Side-chain swaps in a nanobody modelled against a Roseovarius DUF6455 protein

The target was a DUF6455 domain-containing protein from Roseovarius, possibly a single domain of it: MPDVTPLGHPRHHYWLVQGMARATGLDLPGAVREGRLGLHDWADIVHHCRSCAGAGWCDQWLAGDPHVTSPPRTCRNRAALAALKIEQELAKA

The starting nanobody, numbered sequentially along its chain like the target, was: QVQLQESGGGLVQAGGSLRLSCAASGNTSSIDIMGWYRQAPGKEREFVAGIARGGKAAYADSVKGRFTISRDNAKNTVYLQMNSLKPEDTAVYYCAVILDRSRSYYYSFLYWGQGTQVTVSS

Here is the predicted structure of the unmutated complex.
Amino acid sequence: MPDVTPLGHPRHHYWLVQGMARATGLDLPGAVREGRLGLHDWADIVHHCRSCAGAGWCDQWLAGDPHVTSPPRTCRNRAALAALKIEQELAKA
Amino acid sequence: QVQLQESGGGLVQAGGSLRLSCAASGNTSSIDIMGWYRQAPGKEREFVAGIARGGKAAYADSVKGRFTISRDNAKNTVYLQMNSLKPEDTAVYYCAVILDRSRSYYYSFLYWGQGTQVTVSS
């Protein structure tokens, strides 16, 4: 019987999401403080990250302290991070 | 849902200009932010410009001073006027729309167009 892949550990994926945000120039704590990102939105982003089969690769990639304009194609949160980018740029303008 | 249709792409020589349009249709009453991203061959999609319903606009550093974003709220259409084009601007340009998030989960309120090709030759 094929197994469903279990979701990744929430604490680990909280760190992966924050690392991805830093790598792409997003200030997620600022987005939360300014009300651009609610708690349910935050939980939803982490949940999507937990569904990713590539957490190990993501850990190693983030350990290299990358700085990029957008997340890798494999990131389950590409759309959410793109939306946060537009909102962050508008807030700074 | 929201459907997006970009237009205005094409081939242009360096130093030239193009104007992109993106018309939104469907359930457009809750559109909050409209914007543009681009993706060059072999690169990831990157932010170009965004504009809020009230007209406040933001730009990536690489296009500031050369590109102007605007929107017509009555037509639910966003425009990108691209001047002083460089070969580095060659990319597929994607329209993006963000709905008012007060009514839905985060992932259900971001929409992308199919993209329009811009090619700037030297």

All structures and effects on binding were computed, and none has been tested experimentally.

Versus the starting design, which served as the first parent, Ala58→Val in CDR2 was predicted to bind far worse. The alanine had rested against target Glu89 and Leu90, whereas the variant gave no reliable bound arrangement. This suggested that the site had room for a methyl group but not for a branched side chain.

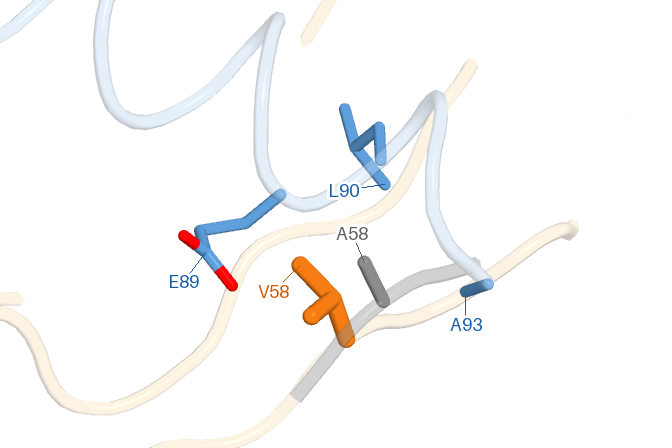
Ala58→Val near target Glu89, Leu90 and Ala93, with the old side chain in gray, the new one in orange and target residues in blue. Only one of the repeated predictions is pictured each time, with dashes for its possible hydrogen bonds; the text follows the consensus of the predictions, so the two can differ.

The variant combining Ala52→Val in CDR2 and Tyr106→Val in CDR3, modelled with the target, was seemingly a weaker binder. Val52 and Val106 turned glancing approaches to target Leu90 and Asp44, respectively, into packing. However, binder Tyr37 and Trp112 lost their packing against target Ala82, and binder Phe47 left target Lys85. These framework losses may have outweighed the local gains.

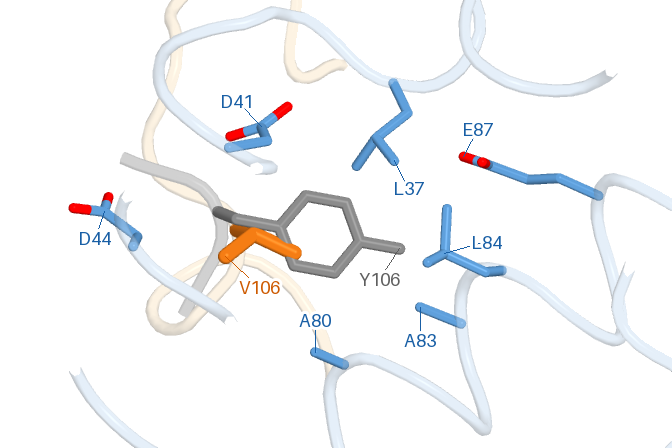
Tyr106→Val with nearby target residues, including Asp41, Asp44 and Leu84.

The predicted effect of Ile33→Phe in CDR1 with Tyr59→Asn in CDR2 was detrimental. Position 33 moved from target Leu90 to Ile86 and Glu87, while position 59 still only grazed target Glu89. Binder Tyr105 gained target Ile45, but binder Arg101 lost its salt bridge to target Asp41, and the Phe47 and Trp112 framework contacts thinned again. The bulkier ring may have unsettled the fit, although neither swap was isolated.

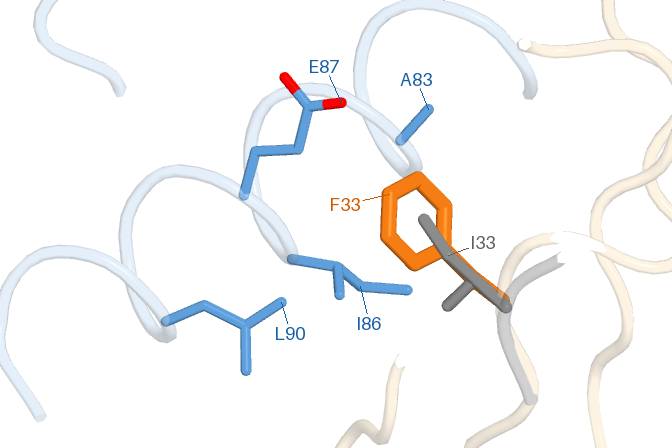
Ile33→Phe near target Ile86, Glu87 and Leu90, with the old binder laid onto the new pose.

Against the parent, Ala57→Thr in CDR2 was expected to bind worse. Both side chains lay at the fringe of target Leu90 and Ala93, and the only change was added packing of binder Ile33 on target Glu87. The contacts did not explain the decline.

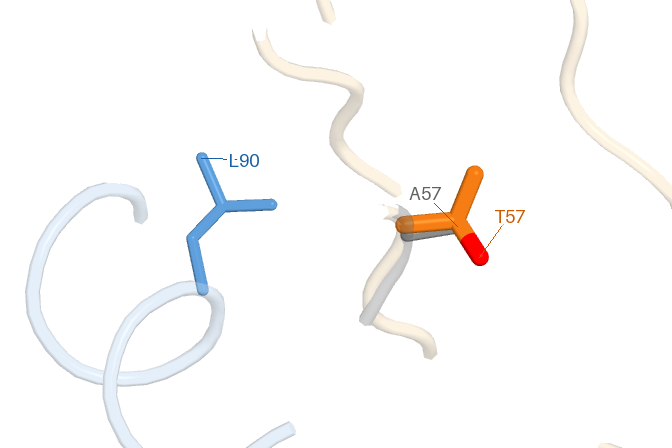
Ala57→Thr near target Leu90.

The Ala96→Phe variant, altered at the base of CDR3, also appeared weaker in the model. The ring packed against target Ile86, which alanine had scarcely reached. Yet binder Tyr37 lost both its packing and its backbone hydrogen bond at target Ala82, and binder Phe47 lost target Lys85. The added bulk probably held the framework away from the target helix.

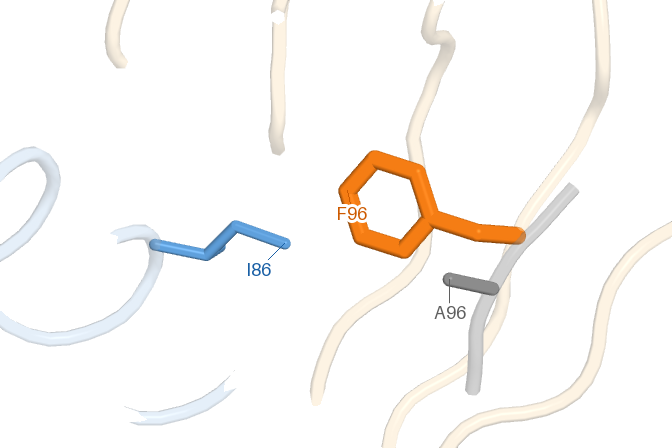
Ala96→Phe beside target Ile86.

The computed effect of Ile33→Phe with Ile98→Val in CDR3 was unfavorable. Phe33 kept target Leu90 and added Ile86 and Glu87, while the shorter Val98 kept target Ala83 but gave up Ile86. Both variants containing Phe33 had thus fared worse, which cast suspicion on the ring without establishing it as the cause.

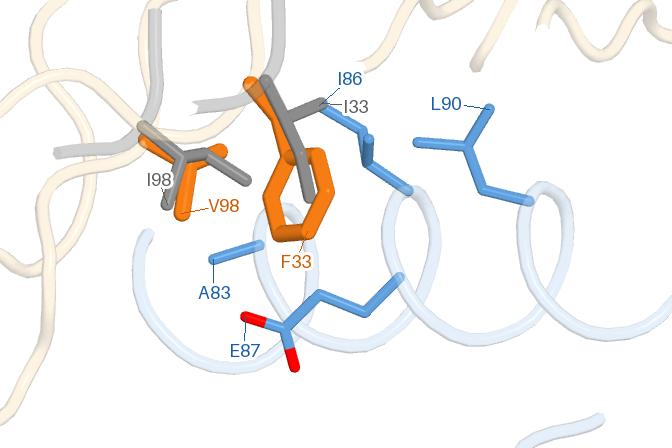
Ile33→Phe and Ile98→Val with target Ala83, Ile86, Glu87 and Leu90.

Relative to the parent, Tyr107→Ile in CDR3 was predicted to bind about equally well. The tyrosine had packed against target Asp44, and the isoleucine met His48 instead. One contact apparently substituted for the other, and the starting design remained the parent.

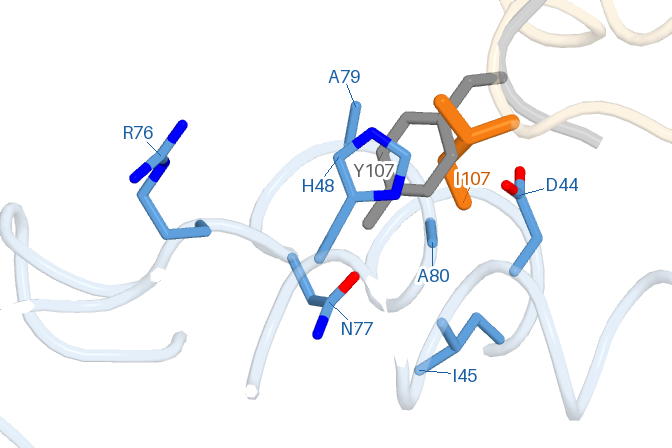
Tyr107→Ile near target Asp44, Ile45 and His48.

The variant carrying Ile98→Val and Tyr107→Trp was seemingly a stronger binder in the modelled complex. Trp107 spanned target Asp44 and His48, which tyrosine and isoleucine had each reached only singly. Val98 again retained target Ala83 without Ile86, and binder Ile33 gained target Glu87. The broad indole ring offered a plausible explanation, but the two contributions could not be separated. Both swaps were carried forward in the new parent.

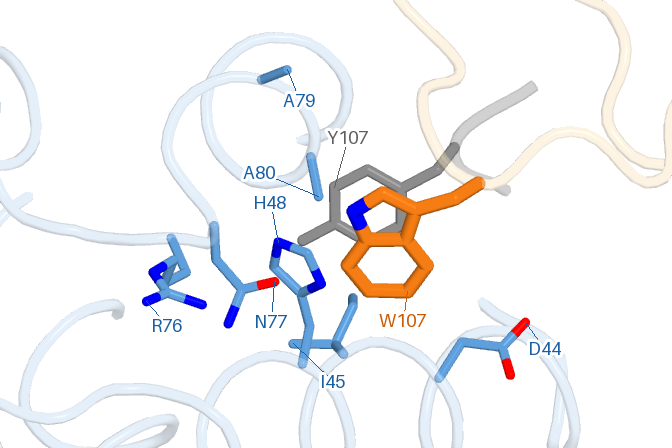
Tyr107→Trp near target Asp44, Ile45 and His48.

The predicted effect of Arg101→Gln in CDR3 was detrimental. The arginine had formed salt bridges with target Asp41 and Glu87, packed against Asp41 and donated a hydrogen bond to the backbone of target Arg36. Glutamine held no lasting contact, presumably because it lacked the charge and reach to join these acidic residues. A new backbone hydrogen bond from binder Arg45 to target Thr69 did not compensate.

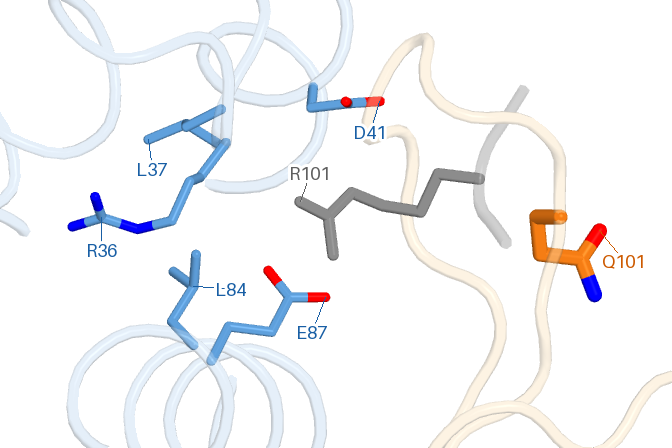
Arg101→Gln near target Arg36, Asp41 and Glu87.

Versus the parent, Leu110→Arg in CDR3 was computed to bind far worse. Leucine had covered target Ala82 and Ala83, whereas arginine found no stable partner. Binder Trp107 gained target Ala80, but binder Phe47 lost target Lys85. The alanine methyl groups offered nothing to offset a charge, which likely made this patch unsuitable for arginine.

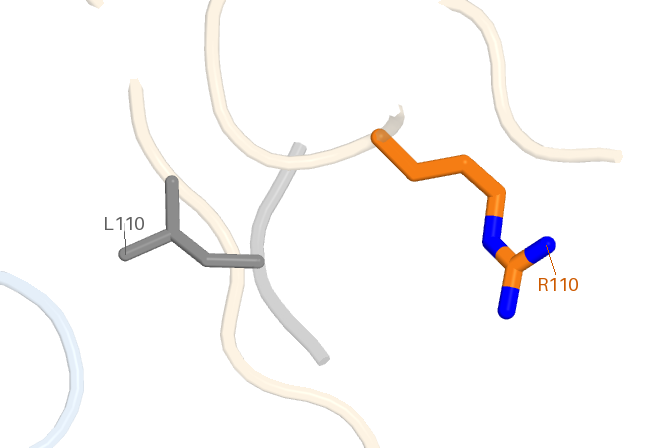
Leu110→Arg with the old binder laid onto the new pose and no target residue close enough to be drawn.

The Arg101→Val and Leu110→Ser variant, modelled with the target, appeared to be a much weaker binder. Neither new side chain kept a persistent contact, so the arginine's polar network and the leucine's nonpolar packing disappeared together. The binder shifted, its Phe47 left target Lys85, and its Arg103 formed a salt bridge with target Glu87. That substitute pairing was evidently insufficient.

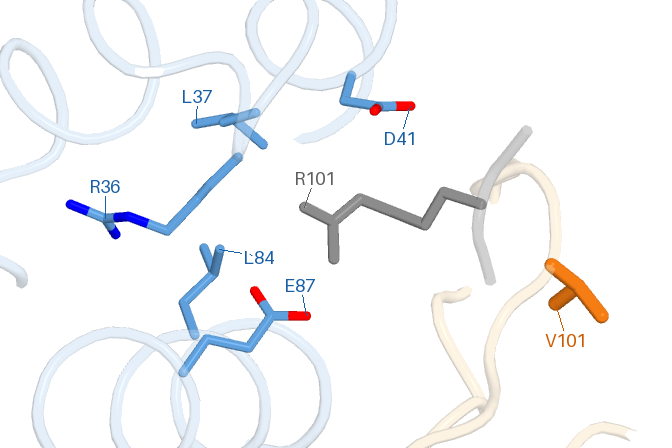
Arg101→Val near target Arg36, Asp41 and Glu87.

The expected effect of Phe109→Tyr with Leu110→Tyr, both in CDR3, was unfavorable. Tyr110 kept target Ala82 and Ala83 and added Ala79, while position 109 lost even its marginal approach to target Asp41. Wider coverage of the alanines was therefore not enough. Either the bulk at 110 or the new hydroxyl groups could have been responsible.

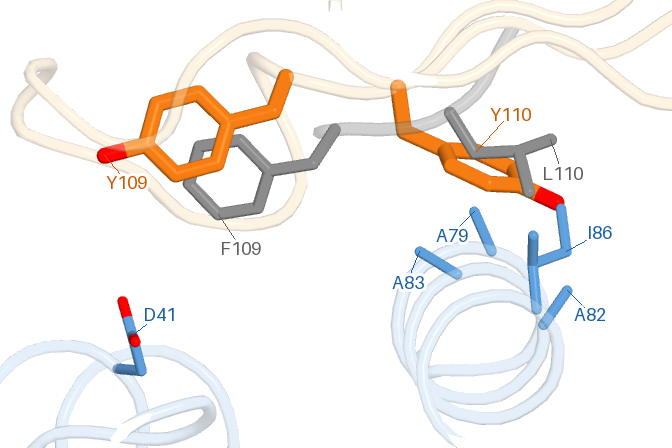
Leu110→Tyr and Phe109→Tyr with target residues including Asp41, Ala79, Ala82 and Ala83.

Compared with the parent, Leu110→Ile was predicted to bind better. Isoleucine added target Ala79 to Ala82 and Ala83, as tyrosine had, but with a compact, wholly nonpolar side chain. Binder Tyr106 gained a hydrogen bond to target Asp41, and binder Phe109 gained packing on target Asp44 and Ala79, although binder Trp107 left Asp44. Branching closer to the backbone may have seated the surrounding loop more snugly. This variant became the parent, retaining Val98 and Trp107.

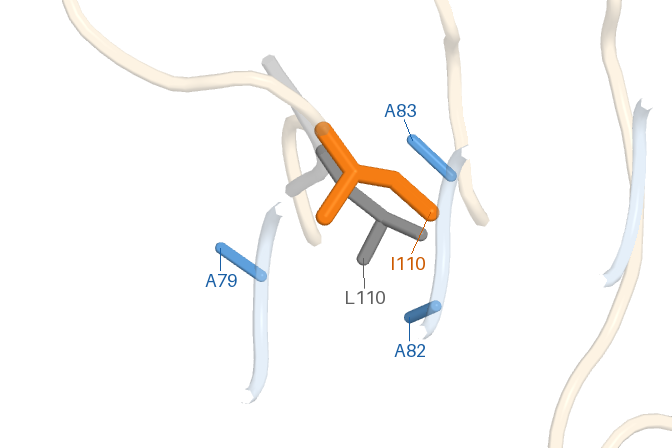
Leu110→Ile against target Ala79, Ala82 and Ala83.

The variant with Met34→Ala in CDR1 and Tyr106→Phe was seemingly weaker in the model. Position 34 remained peripheral to target Ile86. Without a hydroxyl, Phe106 exchanged hydrogen bonds to target Asp41 and Asp44 for packing on Asp41, Ala83 and Leu84. The binder shifted, and its Glu44 left a salt bridge with target Arg73 for Val68 and Thr69. Binder Val98 lost target Ala83, and binder Arg101 lost its hydrogen bond to target Arg36. The missing hydroxyl was a plausible cause, though removing the normally buried Met34 could also have mattered.

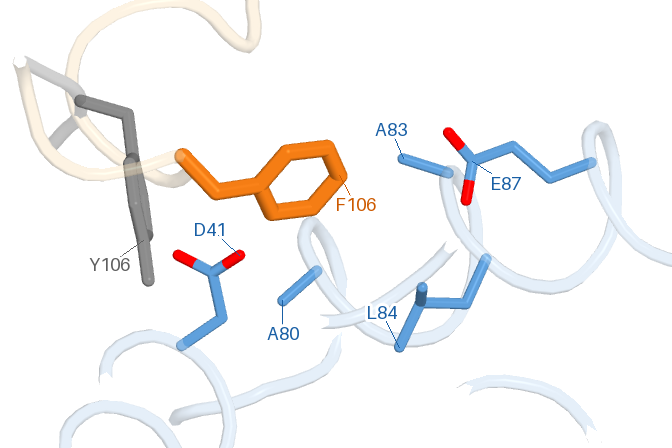
Tyr106→Phe near target Asp41, Ala83 and Leu84, with the old binder laid onto the new pose.

The predicted effect of Ala57→Val with Arg101→Asn was strongly detrimental. Val57 stayed at the margin of target Leu90 and Ala93, and Asn101 preserved none of the arginine's interactions. Binder Glu44, Tyr106 and Phe109 also lost their links to target Arg73, Asp41 and Asp44, respectively. The result again pointed to a need for a long cation at 101, although Val57 may have contributed, as threonine there had been unfavorable alone.

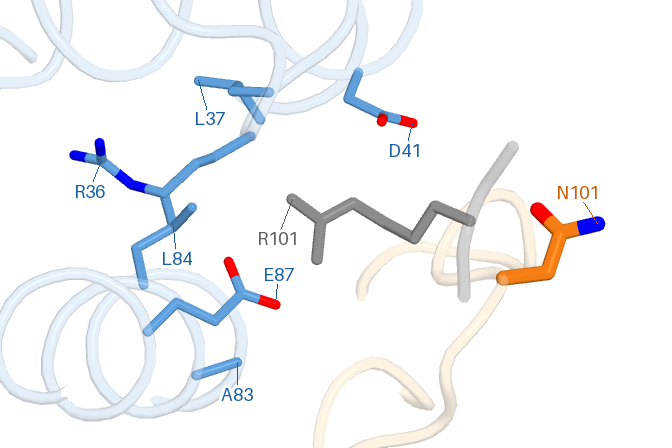
Arg101→Asn near target Arg36, Asp41 and Glu87.

Versus the parent, Phe109→Tyr alone was computed to bind worse. Phenylalanine had packed against target Asp41, Asp44, Ile45, Ala79 and Ala80. Tyrosine formed a hydrogen bond to Asp44 but packed only on Ala80. Binder Tyr106 lost its hydrogen bond to target Asp41, and binder Glu44 its salt bridge to target Arg73. Accommodating the hydroxyl apparently cost the ring its close fit.

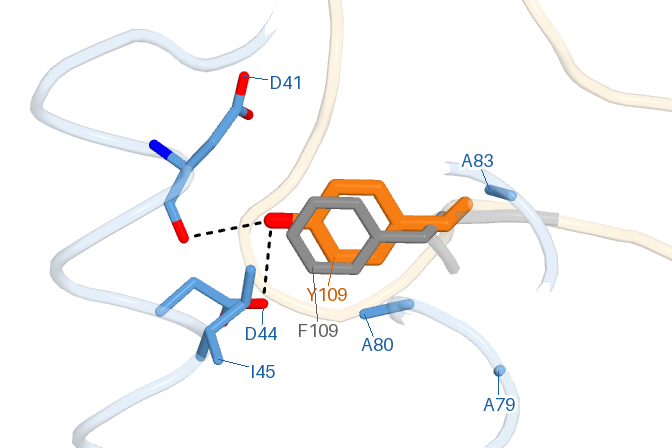
Phe109→Tyr among target Asp41, Asp44, Ile45, Ala79 and Ala80.

The Ala52→Tyr variant, modelled in complex, was apparently a weaker binder. Like valine earlier, tyrosine made fuller contact with target Leu90. Binder Trp107 gained target His40 and Asp41, but binder Tyr106 lost its hydrogen bond to Asp41 and binder Phe109 its packing there. Enlarging position 52 thus again coincided with losses elsewhere, suggesting that the added bulk disturbed the overall fit.

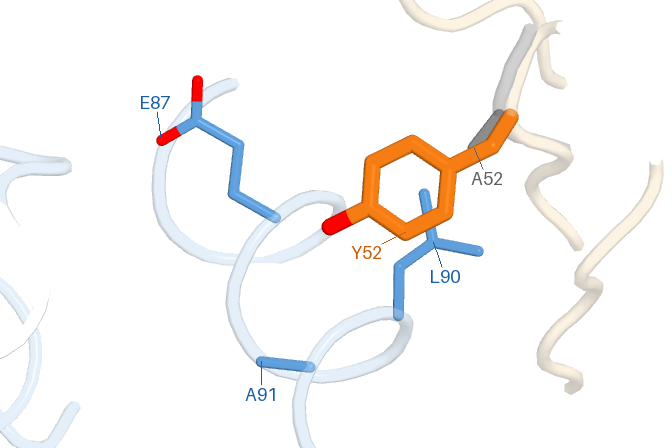
Ala52→Tyr near target Glu87, Leu90 and Ala91.

The expected effect of Lys56→Glu with Ala58→Asn, both in CDR2, was severely detrimental. Lys56 had packed on target Ala93 and hydrogen-bonded to the backbone of Leu90 and Ala93, while Ala58 had lain against target Glu89 and Leu90. No dependable complex emerged for the variant. Glutamate's side chain could not donate such bonds, and asparagine may have crowded position 58 as valine seemed to, so either swap might have sufficed.

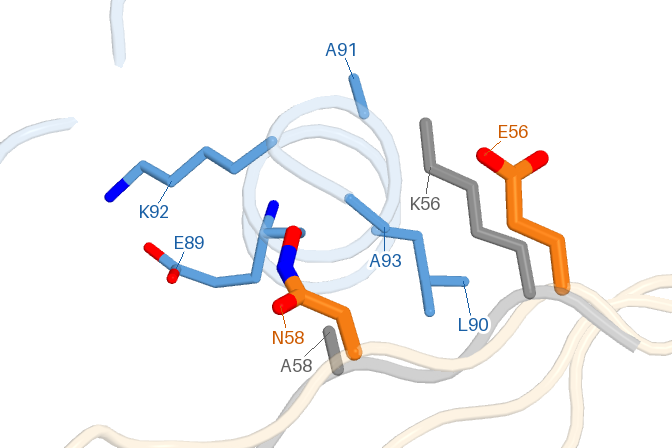
Ala58→Asn and Lys56→Glu near target Glu89, Leu90, Lys92 and Ala93.

The best design overall carried Ile98→Val, Tyr107→Trp and Leu110→Ile. It had a confidently modelled interface and was predicted to bind far better than the starting nanobody. Its sequence was: QVQLQESGGGLVQAGGSLRLSCAASGNTSSIDIMGWYRQAPGKEREFVAGIARGGKAAYADSVKGRFTISRDNAKNTVYLQMNSLKPEDTAVYYCAVVLDRSRSYYWSFIYWGQGTQVTVSS

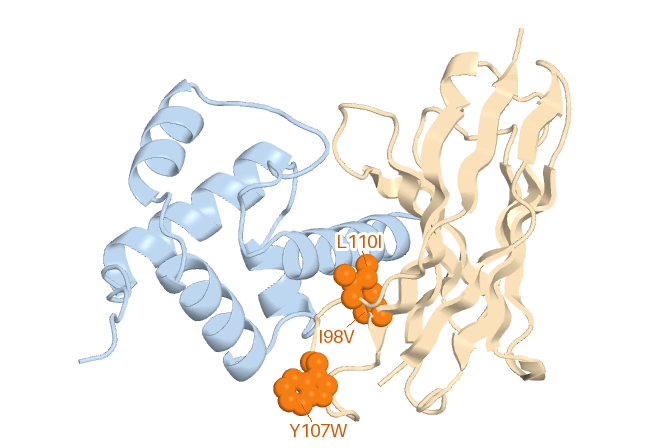
The whole final complex, with the target in pale blue, the binder in pale orange and side chains differing from the start as orange spheres.

Taken together, the predictions favored nonpolar packing along the target helix from Ala79 to Leu90. Binder Ile110 covered target Ala79, Ala82 and Ala83, and binder Phe109 lay between this helix and the one bearing target Asp41, Asp44 and Ile45. Binder Val98 and Ile33 and the framework aromatics Tyr37, Phe47 and Trp112 completed this surface. Trp107 arrived with an improvement but was not among the main contacts of the final model, leaving its role uncertain.

Around that surface, the predictions favored matched polar groups. Binder Arg101 bridged target Asp41 and Glu87, the hydroxyl of binder Tyr106 engaged target Asp41 and Asp44, and binder Lys56 bonded to the backbone at the target's C-terminal end. Binder Glu44 paired with target Arg73, and binder Arg45 made a backbone hydrogen bond with target Ser70.

The models argued against replacing binder Arg101 with a shorter neutral residue, placing charged or polar side chains at 110, and adding a hydroxyl at 109. They also disfavored enlarging the binder's alanines at 52, 57, 96 and especially 58, and, less certainly, introducing a ring at 33. This target appeared to want compact nonpolar side chains on its alanine-rich helix and a positive charge and hydrogen-bond donors at its acidic patch, with no added bulk that displaced existing contacts.